Designing a minibinder for a Microviridae nonstructural protein

The starting design is an 81-residue helical minibinder that lays its second and fourth helices against a nonstructural protein from Microviridae sp., or possibly one domain of it. All structures and binding outcomes described here come from computation, not from experiment.

Target sequence: MKYNMFSIYDEKAKAYLPPFILPETGMAIRTFSDCINSRDHQFSKHPQDYTLFKIANFNDDNGHIDQEHQPIGNGIEYKNPEQEQYDEPQT

Starting design: QEEEEGGGESYEEAYARHMRRFYRIHWILARALSGRIPLDRGEYRELLEEAEENAGDPNVPPKMKTMFEILIALVESELRQ

Here is the predicted structure of the unmutated complex.
């Protein structure tokens, strides 16, 4: 099957984080958005520093990679507007 | 893998060790999410716990901590629906 390969660009480090693969782009978007809006995730501290990219397709039947390089979205685009977050210390 | 005593490990060794742990967990998740392998809710919880343990490891390099946090969010999303 063909997976989508993603990476997250860290603007401060001027480098991409290690790549990861998922069967659908919507999974990556939802997961990235959850990270951006989490209290304790690195992405939530400075969401503007992180951009989610689609960087390839990976076919696990033959090991072929079709390169893409498409920005999906910057972390600020996924940040919820209620920044004053009601301080839930758990989770 | 208990040989990873922690305290005496170089940055490069810690990075390589956490990279291996990350991709092992990640590849299981990717195949489960694609339907290539079955994974029940208890197995998802085990992977969540492993990802959380690695994210909280005092020796985890910051970049790899971030990657384990991605896995945590991914599994939590699956456990919700």
């Amino acid at each position: 099957m063909k997976y989508n390969m993603f990476s997250i660009y860290d603007e401060k480090a001027k480098a991409y984080l290690p790549p990861f693969i998922l069967p659908e782009t919507g999974m990556a978007i939802r997961t990235f958005s959850d990270c951006i809006n989490s209290r304790d995730h690195q992405f939530s501290k400075h969401p503007q520093d992180y951009t989610l990219f689609k960087i390839a397709n990976f076919n696990d039947d033959n090991g072929h990679i079709d390169q893409e390089h498409q920005p999906i979205g910057n972390g600020i685009e996924y940040k919820n507007p209620e920044q004053e977050q009601y301080d839930e210390p758990q989770t | 893998q208990e040989e990873e005593e922690g305290g005496g490990e170089s940055y490069e060794e810690a990075y390589a060790r956490h990279m291996r742990r990350f991709y092992r967990i990640h590849w299981i998740l990717a195949r489960a999410l694609s339907g290539r392998i079955p994974l029940d809710r208890g197995e998802y919880r085990e992977l969540l716990e492993e990802a959380e343990e690695n994210a909280g490891d005092p020796n985890v390099p910051p970049k790899m901590k971030t990657m384990f946090e991605i896995l945590i969010a991914l599994v939590e999303s699956e456990l919700r629906q």

On binder helix 2, Met19 and Tyr23 rest against the target loop bearing Pro18 and Pro19, while His26, Trp27 and Ala30 gather around Ile21 on a target strand. Just past this helix, binder Arg36 forms salt bridges with target Asp60 and Asp61. Helix 4 covers target Leu17, Pro18, Leu22, His41 and Phe43, and ends in polar contacts with target Arg30 and Asp34. Each round alters the binder and is compared with the current lead, initially this design.

Round 1. What is the effect of methionine in place of Glu76, on helix 4?

Result: The substitution is predicted to be neutral, and the lead stays. Neither side chain makes lasting contact with the target, so the new hydrophobic group appears to have nothing to bury itself against.

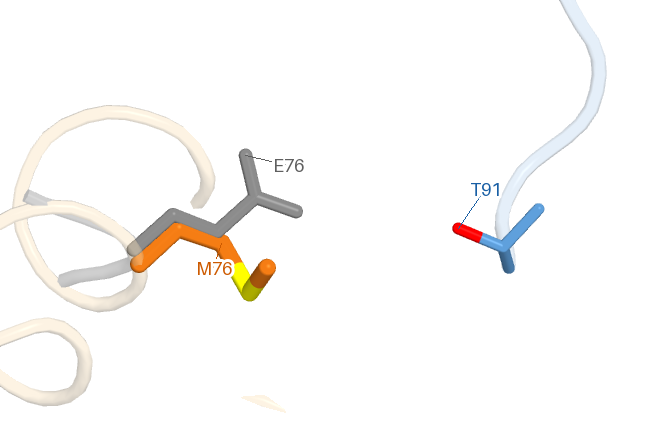
Methionine in place of Glu76 with target Thr91, the old side chain in gray, the new in orange and the target in blue. These views use one predicted model apiece and draw its polar contacts as dashes; a bond that most other predictions lack is treated as absent in the text.

Round 2. How does the design fare with glycine in place of Phe22, on helix 2?

Result: It ranks far lower and is dropped. Phe22 only grazes target Pro19 and Phe20, yet the variant cannot be placed reliably on the target. Glycine removes the side chain and favors helices poorly, so the cost may lie in the binder's own structure.

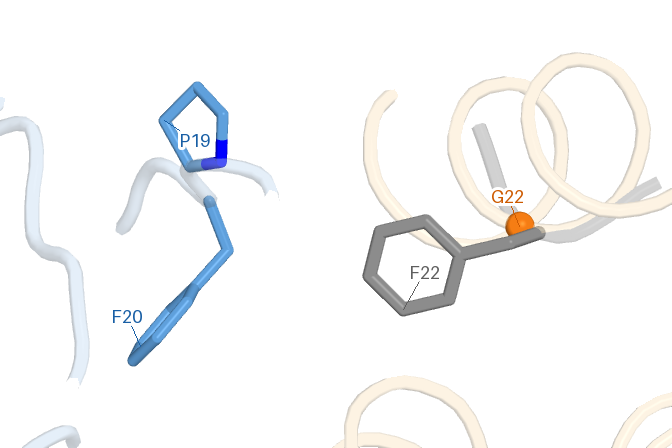
Glycine in place of Phe22, with target Pro19 and Phe20.

Round 3. What about methionine in place of Phe22?

Result: Predicted affinity is lower, so phenylalanine stays. Methionine brushes target Pro18 instead of Pro19 and Phe20. Elsewhere, binder Met64 gains contact with target Pro18 and Thr66 hydrogen-bonds to target Gln42, but Met19 leaves target Pro18 and Met67 leaves target Leu17. Since methionine suits helices well, this reshuffling suggests that the ring itself helps position its neighbors.

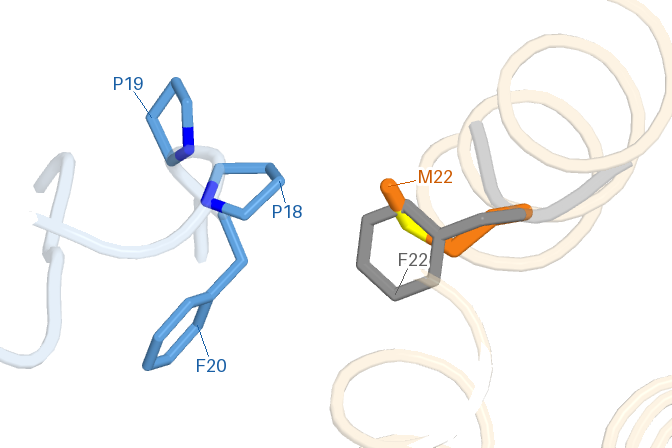
Methionine in place of Phe22, with target Pro18, Pro19 and Phe20.

Round 4. What follows from isoleucine in place of Arg31, valine in place of Arg36 and asparagine in place of Met67?

Result: The variant is a far poorer predicted binder and is set aside. No dependable binding arrangement emerges. In the lead, Arg31 skims target Tyr3, Arg36 pairs with target Asp60 and Asp61, and Met67 lies against target Leu17 and Pro18. Losing the charge pairing or making a hydrophobic contact polar could each be costly, but their effects cannot be separated here.

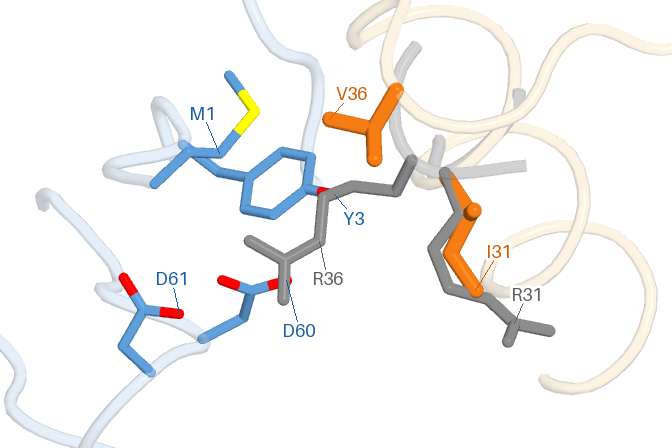
Valine in place of Arg36 and isoleucine in place of Arg31, superimposed on the earlier design's pose, with target Met1, Tyr3, Asp60 and Asp61.

Round 5. What happens with alanine in place of Ser34, arginine in place of Glu46 and aspartate in place of Glu69?

Result: The modelled interface improves, and all three substitutions enter the current lead. At the end of helix 2, Ala34 gives up serine's hydrogen bond to target Tyr3 but still nestles among target Met1, Tyr3 and Pro23. Position 46, on helix 3, stays clear of the target, and Asp69 meets target His41 as glutamate did. Alanine may suit its largely nonpolar surroundings, though no single substitution can be credited.

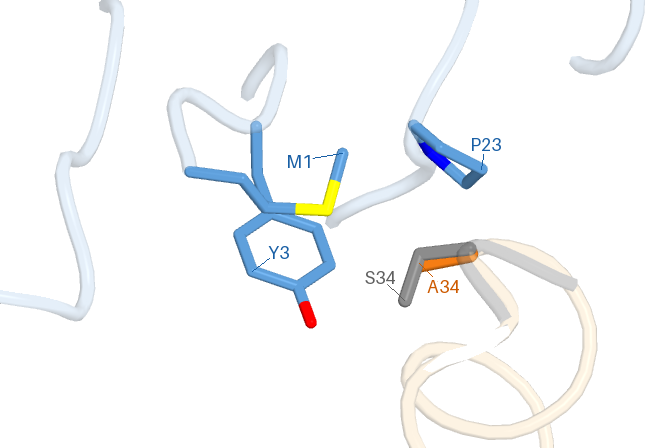
Alanine in place of Ser34, with target Met1, Tyr3 and Pro23.

Round 6. How does helix 4 respond to arginine in place of Lys63, alanine in place of Asp69 and lysine in place of Ser77?

Result: The design ranks lower, and the lead is unchanged. Arg63 keeps the contact with target Leu17 and adds a salt bridge to target Asp10, while Ala69 still touches target His41. Lys77, however, trades a hydrogen bond to target Arg30 for a positive charge pressed against that same arginine. Repulsion is a plausible, unproven explanation.

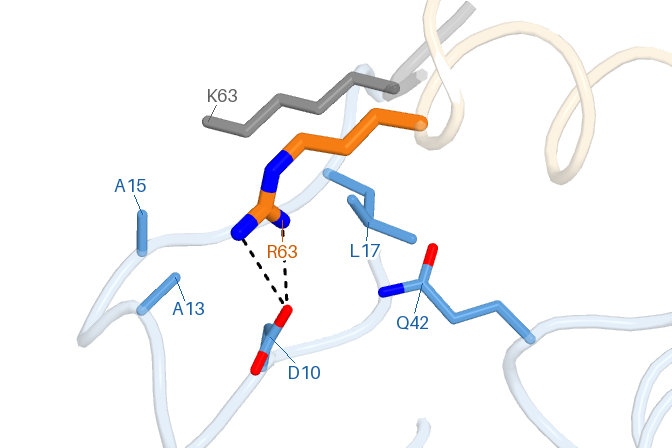
Arginine in place of Lys63, with target Asp10, Ala13, Ala15, Leu17 and Gln42.

Round 7. What comes of valine in place of Phe22, lysine in place of Ala30 and tryptophan in place of Asp69?

Result: Predicted affinity is much lower, and none is kept. The model finds no convincing placement for this variant. Ala30 sits against target Ile21, where a long, charged lysine may not fit. But the Phe22 ring is also gone and a bulky group replaces the aspartate beside target His41, so the cause remains open.

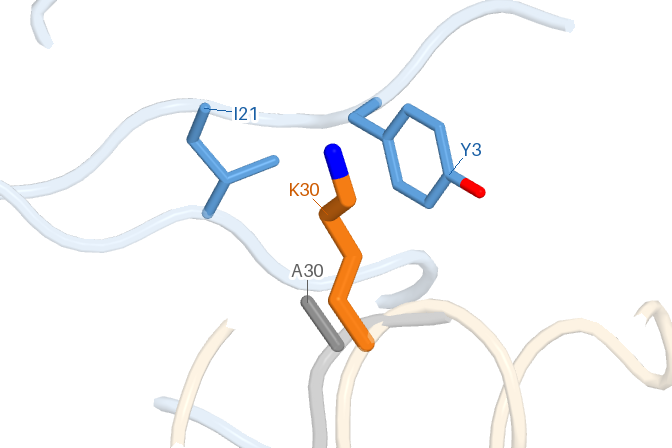
Lysine in place of Ala30, with target Tyr3 and Ile21.

Round 8. What does alanine in place of Tyr23, on helix 2, do?

Result: The ranking hardly moves, and tyrosine is retained. Tyr23 lies against target Pro19 and hydrogen-bonds to its backbone. Alanine does neither, while binder Met67 picks up contact with target Phe20. That gain may compensate, or the tyrosine may contribute less than its contacts suggest.

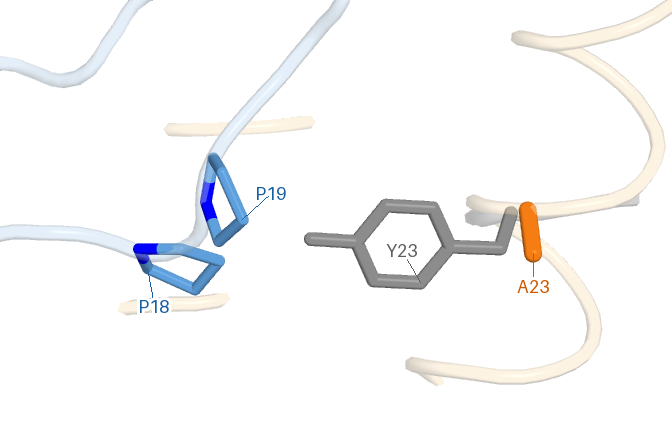
Alanine in place of Tyr23, with target Pro18 and Pro19.

Round 9. How does isoleucine in place of Met19, a turn earlier on that helix, compare?

Result: Predicted affinity is essentially unchanged, so the lead stands. Methionine reaches target Pro18, whereas the shorter, branched isoleucine has no persistent partner. This contact seems dispensable.

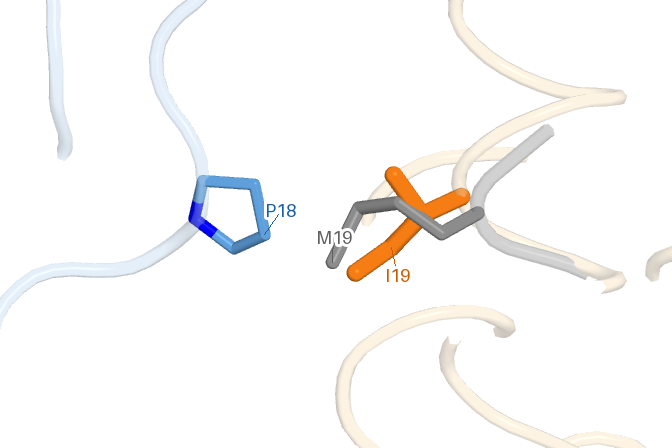
Isoleucine in place of Met19, with target Pro18.

Round 10. What is the outcome of alanine in place of Leu74, on helix 4?

Result: This substitution is predicted to be deleterious and is discarded. Leucine meets target Leu22, a good hydrophobic match. Alanine touches target Thr31 instead, and binder Thr66 gains a hydrogen bond to target Gln42. Those additions apparently do not repay the lost nonpolar bulk.

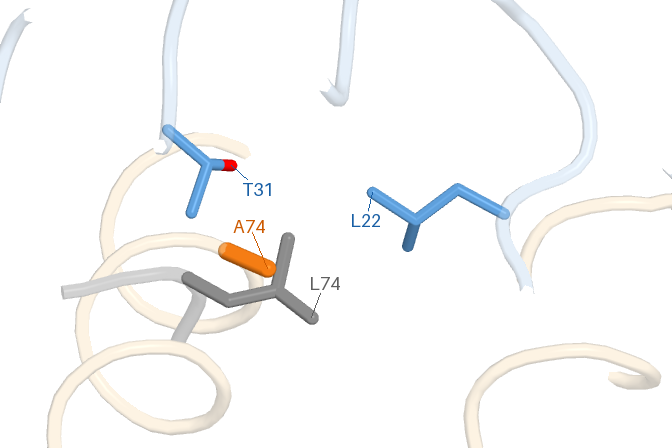
Alanine in place of Leu74, with target Leu22 and Thr31.

Round 11. And alanine in place of Ser77, further along helix 4?

Result: The two designs rank about level, and serine stays. Its hydrogen bond to target Arg30 gives way to a faint touch at no clear cost. If position 77 mattered in round 6, the added lysine is therefore a likelier cause than the missing bond.

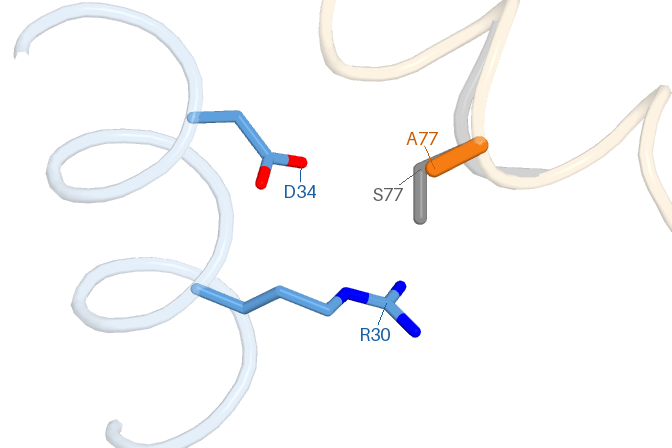
Alanine in place of Ser77, with target Arg30 and Asp34.

Round 12. How does valine in place of Leu74 fare?

Result: The modelled interface deteriorates, so leucine remains. Like alanine, valine contacts target Thr31 instead of Leu22. Binder Met67 gains target Phe20, while Asp69 loses target His41. Both smaller residues fall short, suggesting that this site needs leucine's length as well as its hydrophobicity.

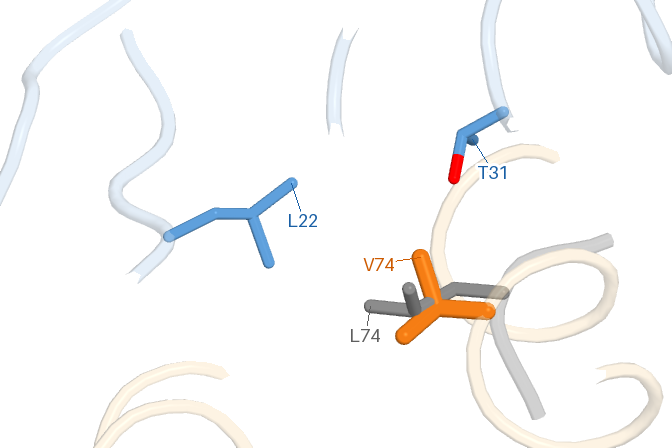
Valine in place of Leu74, with target Leu22 and Thr31.

Round 13. What happens with glutamate in place of Arg36, glutamine in place of Met67 and valine in place of Leu74?

Result: This combination ranks far lower and is not carried forward. Glu36 still touches target Met1 but sets a negative charge beside target Asp60, arginine's former partner. Gln67 stays against target Pro18 and hydrogen-bonds to its backbone, but loses target Leu17. Val74 here reaches both target Leu22 and Thr31, and binder Ala30 gains target Tyr3. The drop exceeds that for valine alone, so charge repulsion, the polar residue at 67 or both probably add to it.

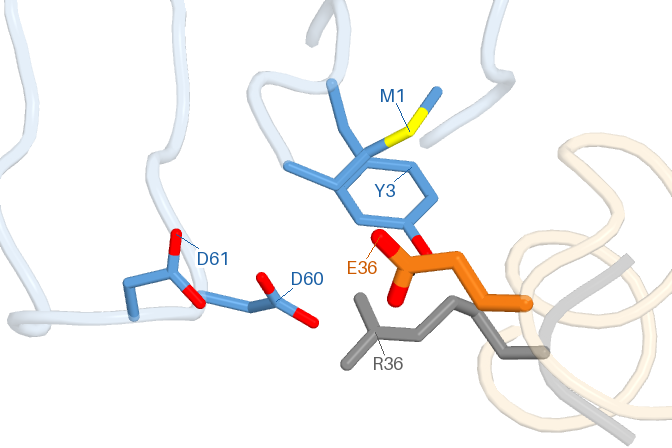
Glutamate in place of Arg36, with target Met1, Tyr3, Asp60 and Asp61.

Round 14. What does leucine in place of Arg36, in the loop after helix 2, do by itself?

Result: It makes a poorer predicted binder, and arginine is kept. Leucine preserves the contact with target Met1 but cannot form the salt bridge to target Asp60. This points to the value of positive charge here, in keeping with both combinations that removed it.

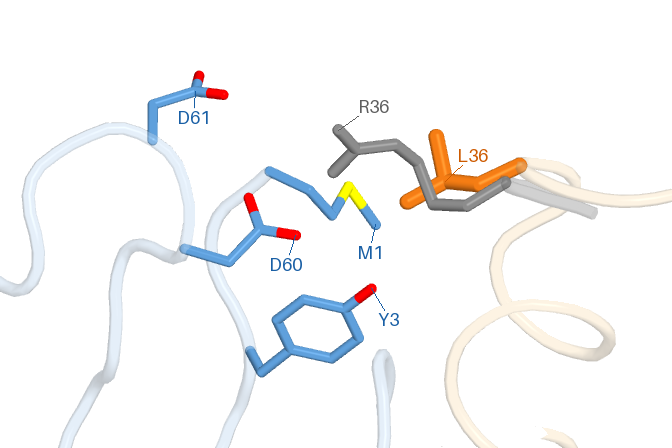
Leucine in place of Arg36, with target Met1, Tyr3, Asp60 and Asp61.

Round 15. What is the effect of tryptophan in place of Met64, on helix 4?

Result: Predicted affinity is higher, and this variant becomes the current lead. Methionine only skims target Pro18, whereas tryptophan settles against it. Aromatic faces pair well with proline rings, and the broad indole probably covers more of this loop.

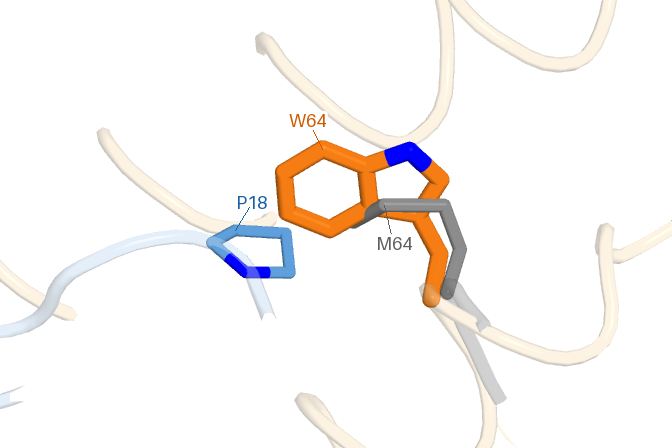
Tryptophan in place of Met64, with target Pro18.

Round 16. How does the design respond to valine in place of Ile70, on the same helix?

Result: The substitution is predicted to make little difference and is not adopted. Valine keeps the contact with target Phe43 and adds target Cys35, while binder Met67 gains target Phe20. Either branched hydrophobic residue appears to fit.

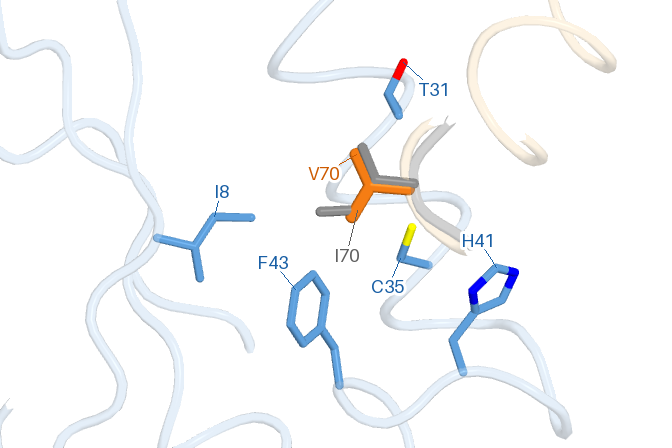
Valine in place of Ile70, with target Ile8, Thr31, Cys35, His41 and Phe43.

Round 17. What follows from asparagine in place of His26, on helix 2?

Result: The design ranks far higher and takes over as the current lead. Like histidine, asparagine lies against target Phe20 and Ile21 and hydrogen-bonds to the Ile21 backbone. The gains are nearby: binder Phe22 now rests on target Phe20, Trp27 on target Phe58, and Ala30 on target Tyr3. The smaller side chain may let the helix sit closer while still satisfying the strand's backbone.

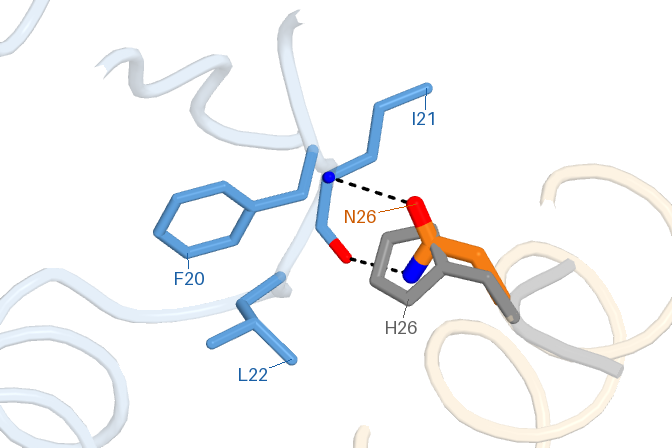
Asparagine in place of His26, with target Phe20, Ile21 and Leu22.

This last lead is the best design overall. It carries Asn26, Ala34, Arg46, Trp64 and Asp69, ranks far above the start, and has a confidently predicted interface.

Final design: QEEEEGGGESYEEAYARHMRRFYRINWILARALAGRIPLDRGEYRRLLEEAEENAGDPNVPPKWKTMFDILIALVESELRQ

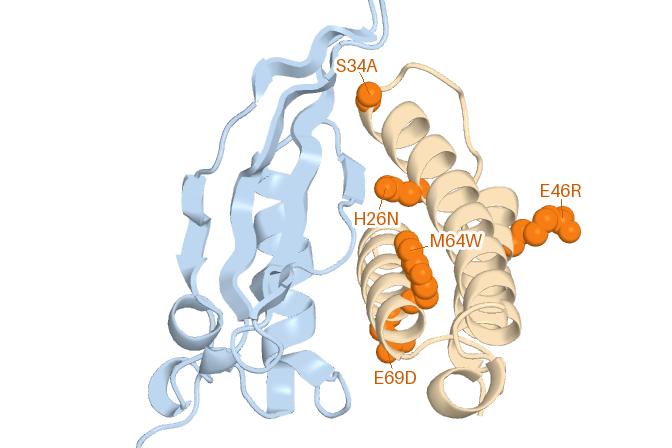
The whole final complex, with the target in pale blue, the binder in pale orange and side chains that differ from the start as orange spheres.

For this target, the predictions favor close, mostly hydrophobic coverage from Leu17 to Pro23, supported by well-placed polar groups. On binder helix 2, they favor phenylalanine at 22 and a compact asparagine at 26 that bonds to the target Ile21 backbone. The loop is best served by arginine at 36, facing target Asp60. On helix 4, they favor tryptophan at 64 against target Pro18, isoleucine or valine at 70 against target Phe43, and leucine at 74 against target Leu22.

Small residues at binder positions 30 and 34 and methionine at 67 also fit, though these were varied only in combinations. Binder Trp27, Leu33 and Thr66 contribute contacts but were never varied, while positions 19, 23, 76 and 77 each tolerate the single substitution tried. The predictions argue against removing the ring at 22, shortening Leu74 or giving up the positive charge at 36. More tentatively, they discourage bulk at 30, polar residues at 67, and like charges beside target Asp60 or Arg30.